Fitting a minibinder to a peroxiredoxin surface

How can a small protein cover hydrophobic side chains while also satisfying the charges and backbone groups beside them? That is the problem at this site on a thioredoxin-dependent peroxiredoxin, where leucine, valine and proline lie among lysines and an arginine. Any polar group that loses its water on binding needs a new partner.

The target sequence is: MTETTDTAPTRLSPGDPAPEFTLPDADGNPVALADRRGRRVIVYCYPAALTPGCTTQAVDFTAAAGDLAEAGLDIIGISPDPPAKLMTFREKEGLDITLVSDEDKSVLAAYGAFGPKKLYGKEVVGVIRSTFVIDADGRVEKAAYNVKATGHVAKLRRDLGLD

The starting binder, a helical design of 63 residues, is: SLERFLRRAANMSDEEAERMIREAYENPKEFGLEGLLYKLDEDREMWVQYAKELVEDVRKRQQ

Predicted structure:
């Protein structure tokens, strides 16, 4: 039984089929997860472009993108920001990774990356910083929820044996 | 400071408080919130949810 979340999201586990999506990138062009078959994909979910932690994470992924691509890993970042804000983010920070816009948050929710969370002791509803590795067949290989922005890419590379 | 900001918001109508809360996200230095919002790493709607709860806490302490 699959529920649309009204309280807590359904989290993904290794082996699950990754929720499909087709979302616009910073240029407004559609990006489909299904077009990545045959390659592994890092899908990471973050709350807001141009905030310090989200910037650090995106810059770190950009710096690692060449090594990750050589290891067979594409990178797609998902946030609720509109394409125009993603364009500003990419331009300002020199990003070289695919950023896609999930304004209605439906894909974020399908990944379990939108729902109840704590913010300095208060309960709020928002994006849960999450990272997934999706295998070449479109199944979840790794799912990490509530990740920290600082040091995240380095930790991911270690977890994947790529440092 | 955050305390000063929240007391100011607590003495406003809900609509006025929300407008000021939203404005502070875009102009944190003008409201003495630069350090807090720098570390928040959340979008404006999340800040609004959080700040509104804090304002309500202040209102309860003021009766």
């Amino acid at each position: 039984m699959t529920e649309t979340t009204d309280t807590a999201p359904t989290r993904l586990s290794p082996g699950d089929p990754a929720p499909e999506f087709t979302l616009p990138d910073a240029d407004g062009n559609p990006v489909a997860l299904a077009d990545r078959r045959g390659r592994r994909v890092i899908v990471y979910c973050y709350p807001a472009a141009l905030t310090p932690g989200c910037t650090t994470q995106a810059v770190d992924f950009t710096a690692a993108a060449g090594d990750l691509a050589e290891a067979g890993l594409d990178i797609i970042g998902i946030s609720p920001d509109p394409p125009a804000k993603l364009m500003t983010f990419r331009e300002k920070e020199g990003l070289d990774i695919t950023l896609v816009s999930d304004e209605d948050k439906s894909v974020l929710a399908a990944y379990g990356a939108f729902g109840p969370k704590k913010l300095y002791g208060k309960e709020v509803v928002g994006v849960i910083r999450s990272t997934f590795v999706i295998d070449a067949d479109g199944r979840v290989e790794k799912a990490a929820y509530n990740v920290k922005a600082t040091g995240h890419v380095a930790k991911l590379r270690r977890d994947l044996g790529l440092d | 400071s955050l305390e000063r900001f929240l007391r100011r918001a607590a003495n406003m109508s809900d609509e006025e408080a929300e407008r000021m809360i939203r404005e502070a996200y875009e102009n944190p230095k003008e409201f003495g919130l630069e350090g807090l919002l720098y570390k928040l790493d959340e979008d404006r709607e999340m800040w609004v949810q959080y700040a509104k709860e804090l304002v309500e806490d202040v209102r309860k302490r003021q009766q």

All structures and outcomes here are computed predictions of interface quality, untested by experiment. Each step mutates the template, meaning the best design so far, and is judged against it. Mutated positions always belong to the binder.

What follows from M to A at position 46, in helix 4, where methionine rests against target L119, V124, V125 and G126? Predicted affinity rises sharply, and A46 enters the template. Alanine only grazes the target, but binder D43 now meets target P47 and V127 and hydrogen bonds to the V127 backbone. The methionine probably took up room that the neighboring binder loop needs to settle.

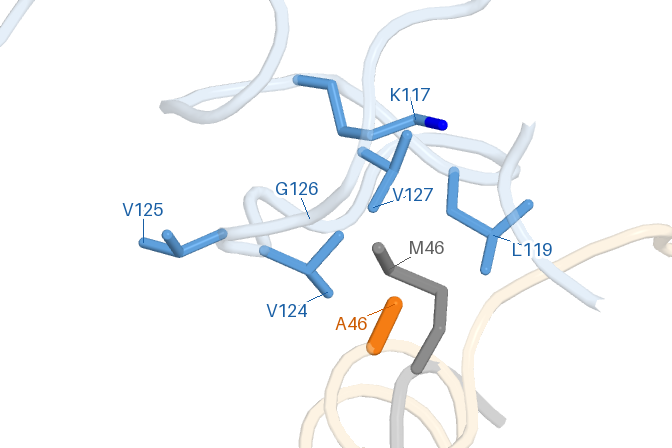
M to A at position 46 near target L119 and V124 to V127, with the old side chain gray, the new one orange and target residues blue. Each close-up shows one of several predicted models, with close polar atoms joined by dashes; the discussion ignores those that don't recur across predictions.

Binder L40, in helix 3, lies against target L119 and Y120, while A46 skims target V124 to G126. How does L to I at position 40 fare together with A to F at position 46? The pair is predicted to be harmful and is dropped. I40 keeps only target L119, F46 meets target L119 and V124, and binder D43 loses target P47. Renewed bulk at 46 may displace the loop, though the two effects are not separated.

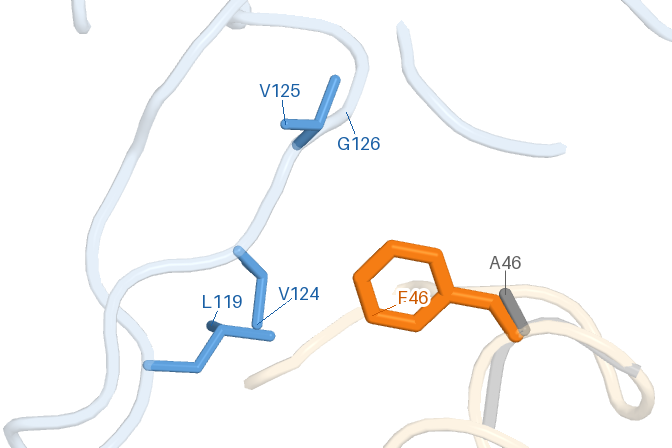
A to F at position 46 near target L119 and V124, with the old binder laid onto the new pose.

Binder Y38, in helix 3, contacts target P52, and binder E53, in helix 4, lies along target K122. What comes of Y to D at position 38 with E to M at position 53? The combination is predicted to be beneficial, and both are kept. D38 only brushes the proline, while M53 keeps the lysine contact. Methionine may suit the hydrocarbon stem of lysine, but either mutation could supply the gain.

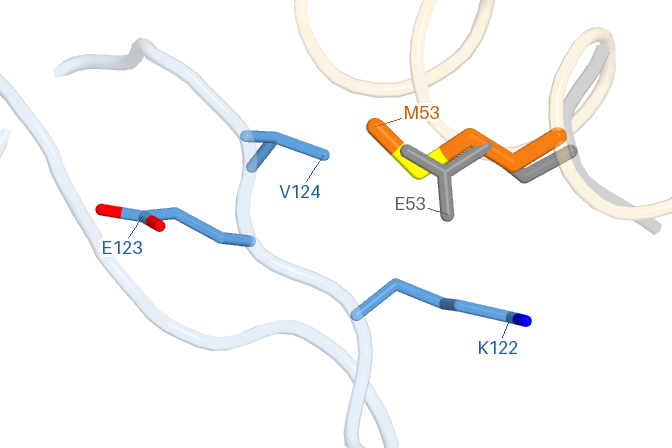
E to M at position 53 beside target K122, E123 and V124.

What about Y to L at position 50, where the helix 4 tyrosine sits against target L119, Y120 and K122? This is predicted to be neutral, so the template keeps Y50. Leucine reaches the same residues, although binder L40 loses target L119. An aliphatic side chain can apparently cover this patch about as well as a ring.

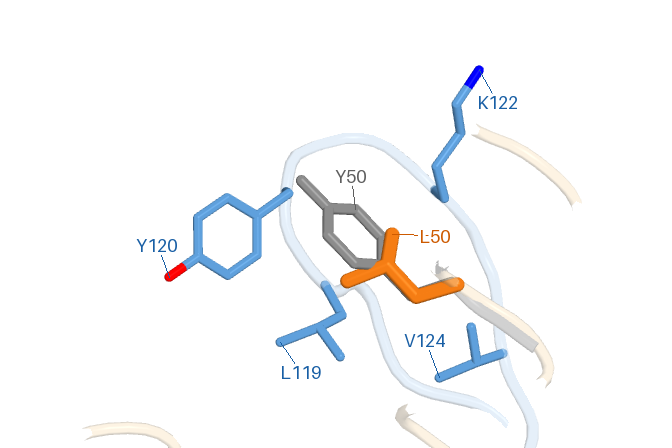
Y to L at position 50 among target L119, Y120 and K122.

And Y to F at position 50, which removes the hydroxyl from the ring lying on those same target residues? It is predicted to be harmless, with no gain, and Y50 stays. Phenylalanine preserves the contacts. Taken with leucine, this suggests that the position supplies hydrophobic surface and that the hydroxyl adds little.

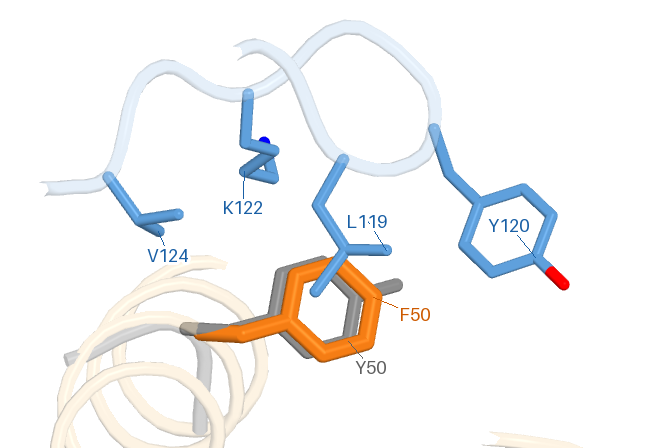
Y to F at position 50 among target L119, Y120 and K122.

In helix 3, binder L36 grazes target Y120 and binder D38 grazes target P52. What is the effect of L to R at position 36 with D to N at position 38? Predicted affinity holds about level, and neither is adopted. R36 finds no lasting partner, N38 stays marginal, and binder E26 gains a salt bridge to target K85. Both mutated positions seem too peripheral for these changes to matter much.

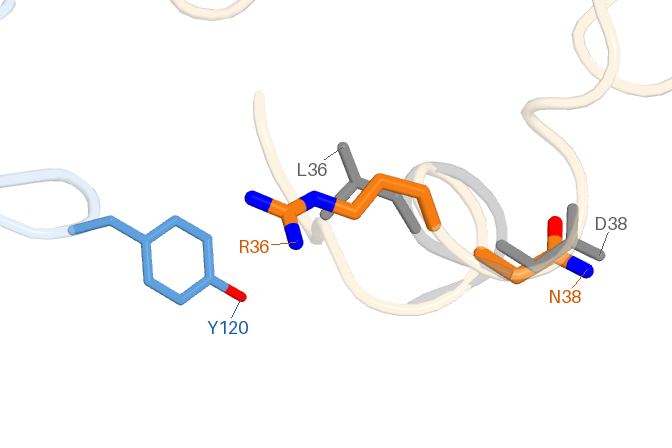
L to R at position 36 and D to N at position 38, with target Y120.

Binder D41, in the loop between helices 3 and 4, hydrogen bonds to target T51 and the G53 backbone, contacts target P52 and G53, and pairs with target R129. Binder D38 lightly touches target P52. What happens with D to V at position 38 and D to L at position 41? Predicted affinity falls steeply, and the template stands. V38 remains marginal and L41 has no stable contact. Binder E42 leaves target K117 and L119 to take over the bonds to target G53 and R129. This rearrangement points to the loss of D41, without isolating it.

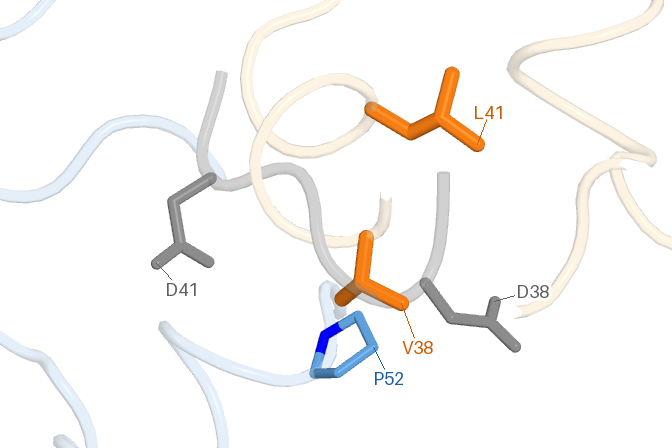
D to V at position 38 and D to L at position 41 near target P52, with the old binder laid onto the new pose.

What does D to I at position 41 do alone, replacing the partner of target T51, G53 and R129? It is predicted to be strongly deleterious, so D41 stays. Isoleucine lies against target L119 and Y120 instead, and binder E42 again shifts, toward target T51 and G53. An arginine and the start of a helix make a natural site for a carboxylate, and the loop probably distorts to supply one.

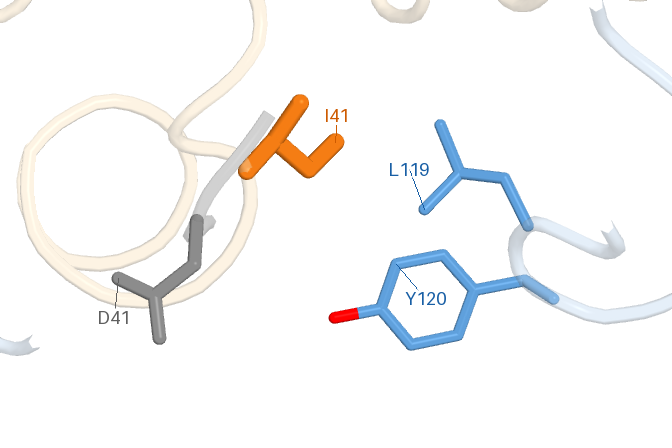
D to I at position 41 near target L119 and Y120, with the old binder laid onto the new pose.

In the template, loop residue E42 forms a salt bridge with target K117 and leans on target L119. How does E to V at position 42 turn out? It is predicted to be helpful, and V42 is carried forward. Valine keeps the leucine contact, while binder D38 and D43 settle against target P52 and P47 respectively. Binder D41 loses its hydrogen bonds to target T51 and G53 and its contact with P52. A compact hydrophobic contact seems worth more here than the salt bridge, perhaps because charged groups are costly to strip of water.

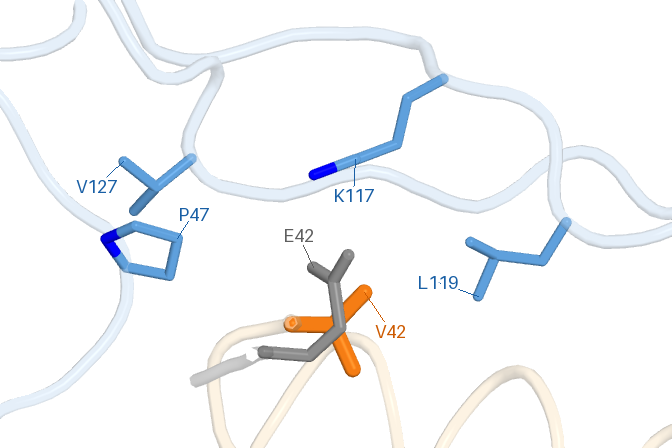
E to V at position 42 near target P47, K117, L119 and V127.

Binder V42 now rests on target L119, and A46 skims target L119 and V124 to G126. What results from V to D at position 42 with A to W at position 46? The pair is predicted to be very harmful and is discarded. No reliable bound arrangement emerges, so there are no contacts to interpret. A charge beside leucine and a large ring in a tight space are both plausible causes.

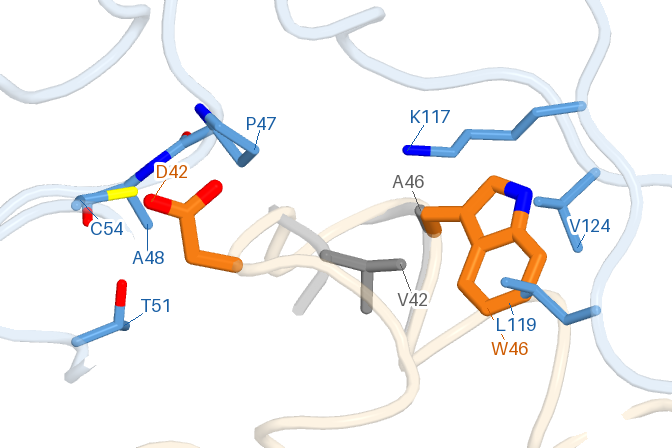
V to D at position 42 and A to W at position 46 near target P47, K117, L119 and V124, with the variant laid onto the earlier design's pose.

What of D to L at position 43, where the loop aspartate fits against target P47 and V127 and hydrogen bonds to the V127 backbone? Predicted affinity drops greatly, and D43 is retained. The variant cannot be placed on the target with confidence. Leucine has a similar branched shape but no side-chain acceptor, so it would probably leave that backbone group unsatisfied.

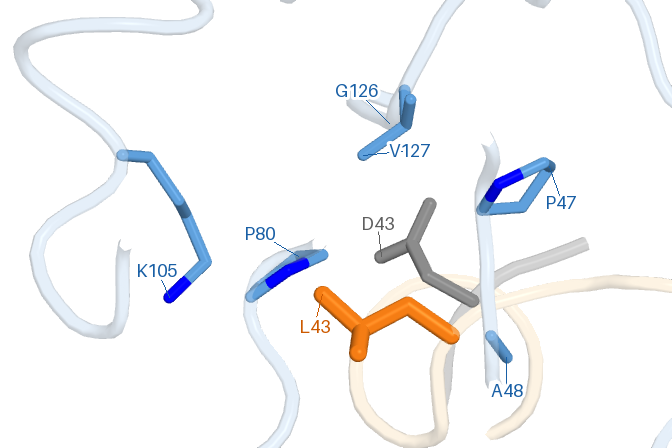
D to L at position 43 near target P47, A48, G126 and V127.

With binder V42 on target L119 and binder M53 on target K122, how does V to Q at position 42 perform alongside M to Y at position 53? The step is predicted to be deleterious, and neither is kept. Both contacts survive, with added hydrogen bonds from Q42 to target K117 and from Y53 to the target E123 backbone. Binder D41 also regains its hydrogen bonds. However, binder L40 loses target L119 and Y120, and binder D38 loses target P52. The added polar bonds may not repay the lost packing.

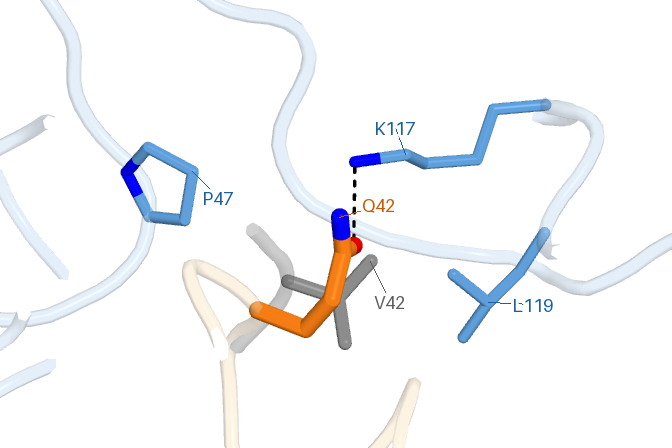
V to Q at position 42 near target P47, K117 and L119.

What happens when V to D at position 42 is made alone, replacing the valine against target L119? Predicted affinity falls a long way, and V42 remains. D42 moves to target T51, P52 and C54, bonding to the target G53 and C54 backbone and pairing with target R129. Binder D43 loses its packing against target V127, and binder R44 nears the like charge of target K85. The new carboxylate seems to pull the loop out of register. Since it does this much alone, the earlier pairing says little about tryptophan at 46.

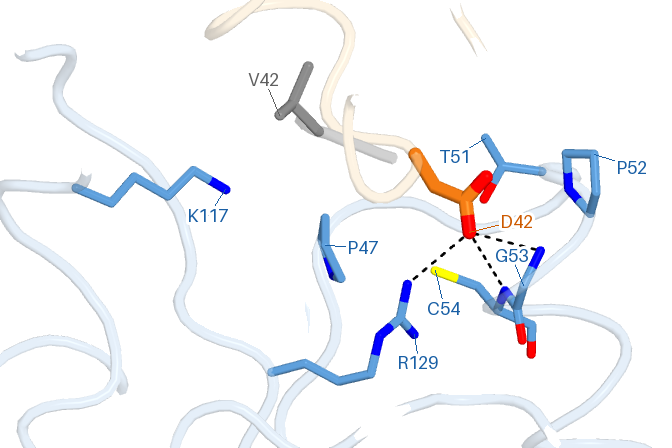
V to D at position 42 with target T51, P52, G53, C54 and R129.

Binder D57, in helix 4, forms a salt bridge with target K122. What does D to E at position 57 change? It is predicted to be neutral, and the template keeps D57. The bridge persists, and binder Q49 and L54 gain contacts with target V125 and K122 respectively. A flexible lysine can presumably reach an acid of either length.

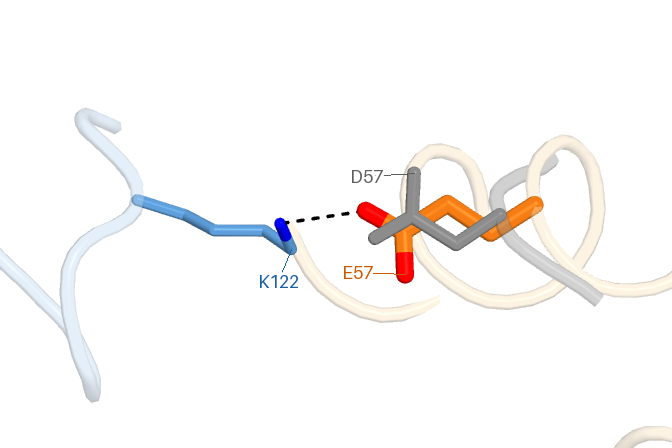
D to E at position 57 beside target K122.

Also in helix 4, binder Q49 lies on target V124 and hydrogen bonds to the V125 backbone, while binder L54 brushes target K122. How does Q to E at position 49 fare with L to M at position 54? Predicted affinity falls, and both are set aside. E49 retains the glutamine's contacts and M54 has no persistent one, so the contacts do not clearly explain the result. Placing a charge against the target strand is one possible cost.

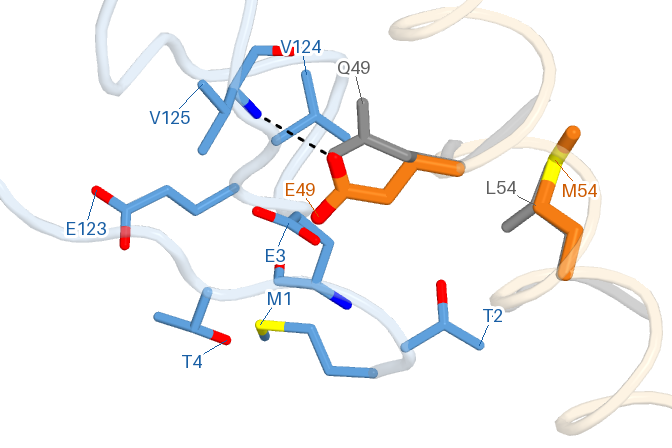
Q to E at position 49 and L to M at position 54, with target E123, V124 and V125.

What follows from D to N at position 43, which puts an amide in place of the carboxylate that meets target P47 and the V127 backbone? It is predicted to be severely harmful, and D43 stays. Asparagine loses the backbone bond and only skirts target P47, A48, P80 and K105, while binder L40 loses target L119. Because size hardly changes, the site appears to need the charge or the acceptor strength of aspartate.

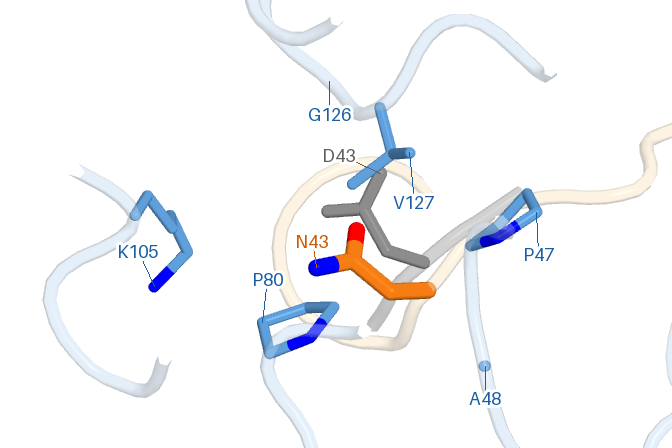
D to N at position 43 near target P47, A48, P80, K105 and V127.

Binder Y25, in helix 2, makes only glancing contact with target A48 and T51. What is the effect of Y to Q at position 25? It is predicted to be deleterious, so Y25 is kept. Glutamine has no regular target partner, and binder R44 approaches the positive target K85. So light a contact hardly explains the loss, and the ring may also help hold the binder in shape.

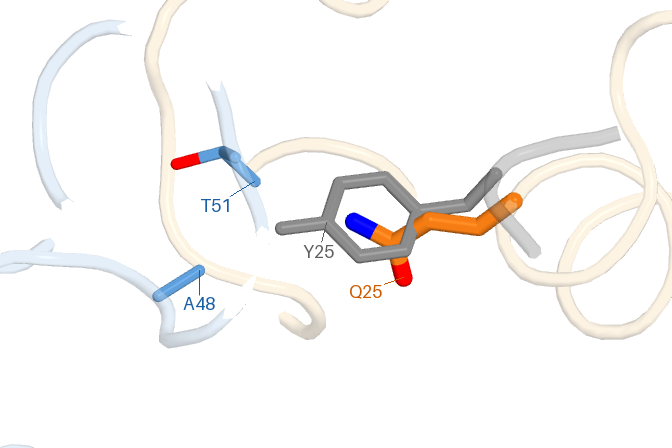
Y to Q at position 25 near target A48 and T51.

Binder K39, in helix 3, grazes target Y120, and binder D43 holds target P47 and V127. What comes of K to M at position 39 with D to I at position 43? Predicted affinity falls sharply, and the template is unchanged. The model gives no trustworthy complex. Losing D43 is the likely cause, given leucine and asparagine there, although M39 may contribute.

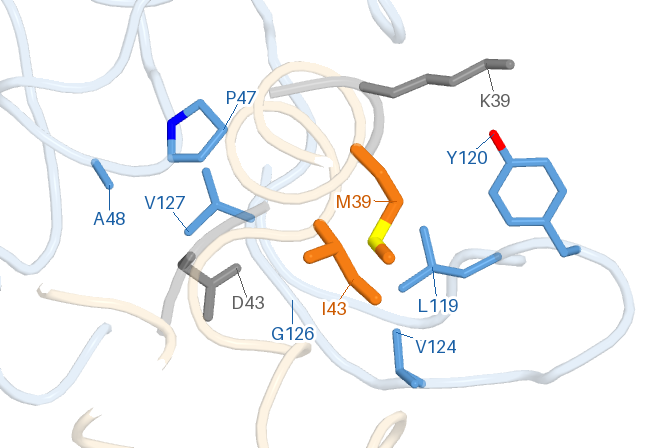
K to M at position 39 and D to I at position 43 near target P47, Y120 and V127, with the variant laid onto the earlier design's pose.

The best design of the series carries Y to D at position 38, E to V at position 42, M to A at position 46 and E to M at position 53. Its interface is confidently modelled, and its predicted binding is far better than that of the start.

Its sequence is: SLERFLRRAANMSDEEAERMIREAYENPKEFGLEGLLDKLDVDREAWVQYAKMLVEDVRKRQQ

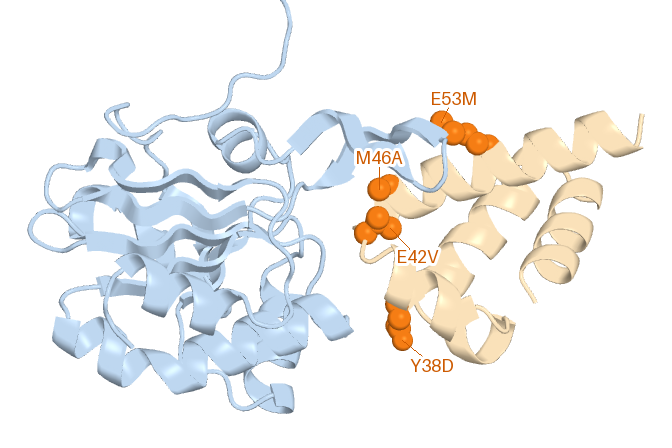
The whole final complex, with the target pale blue, the binder pale orange and side chains that differ from the start as orange spheres.

The predictions favor a binder loop with an acid, a small hydrophobic residue and another acid in a row: D41 for target R129, V42 for target L119, and D43 for target P47 and the V127 backbone. A small residue at binder position 46 appears to let this loop sit close. Around it, binder L40 and a hydrophobic residue at 50, whether Y, F or L, cover the target L119 region, and binder Q49 bonds to the target V125 backbone. Target K122 is met by binder M53, favored only in combination with D38, and by either acid at 57. Binder Y25 is worth keeping despite its light contact.

The predictions disfavor hydrophobic replacements for the loop aspartates, even an amide at 43, an extra aspartate at 42, and probably bulk at 46. On this target, added hydrogen bonds and salt bridges are not expected to help when they come at the cost of the loop's seating or the packing around it.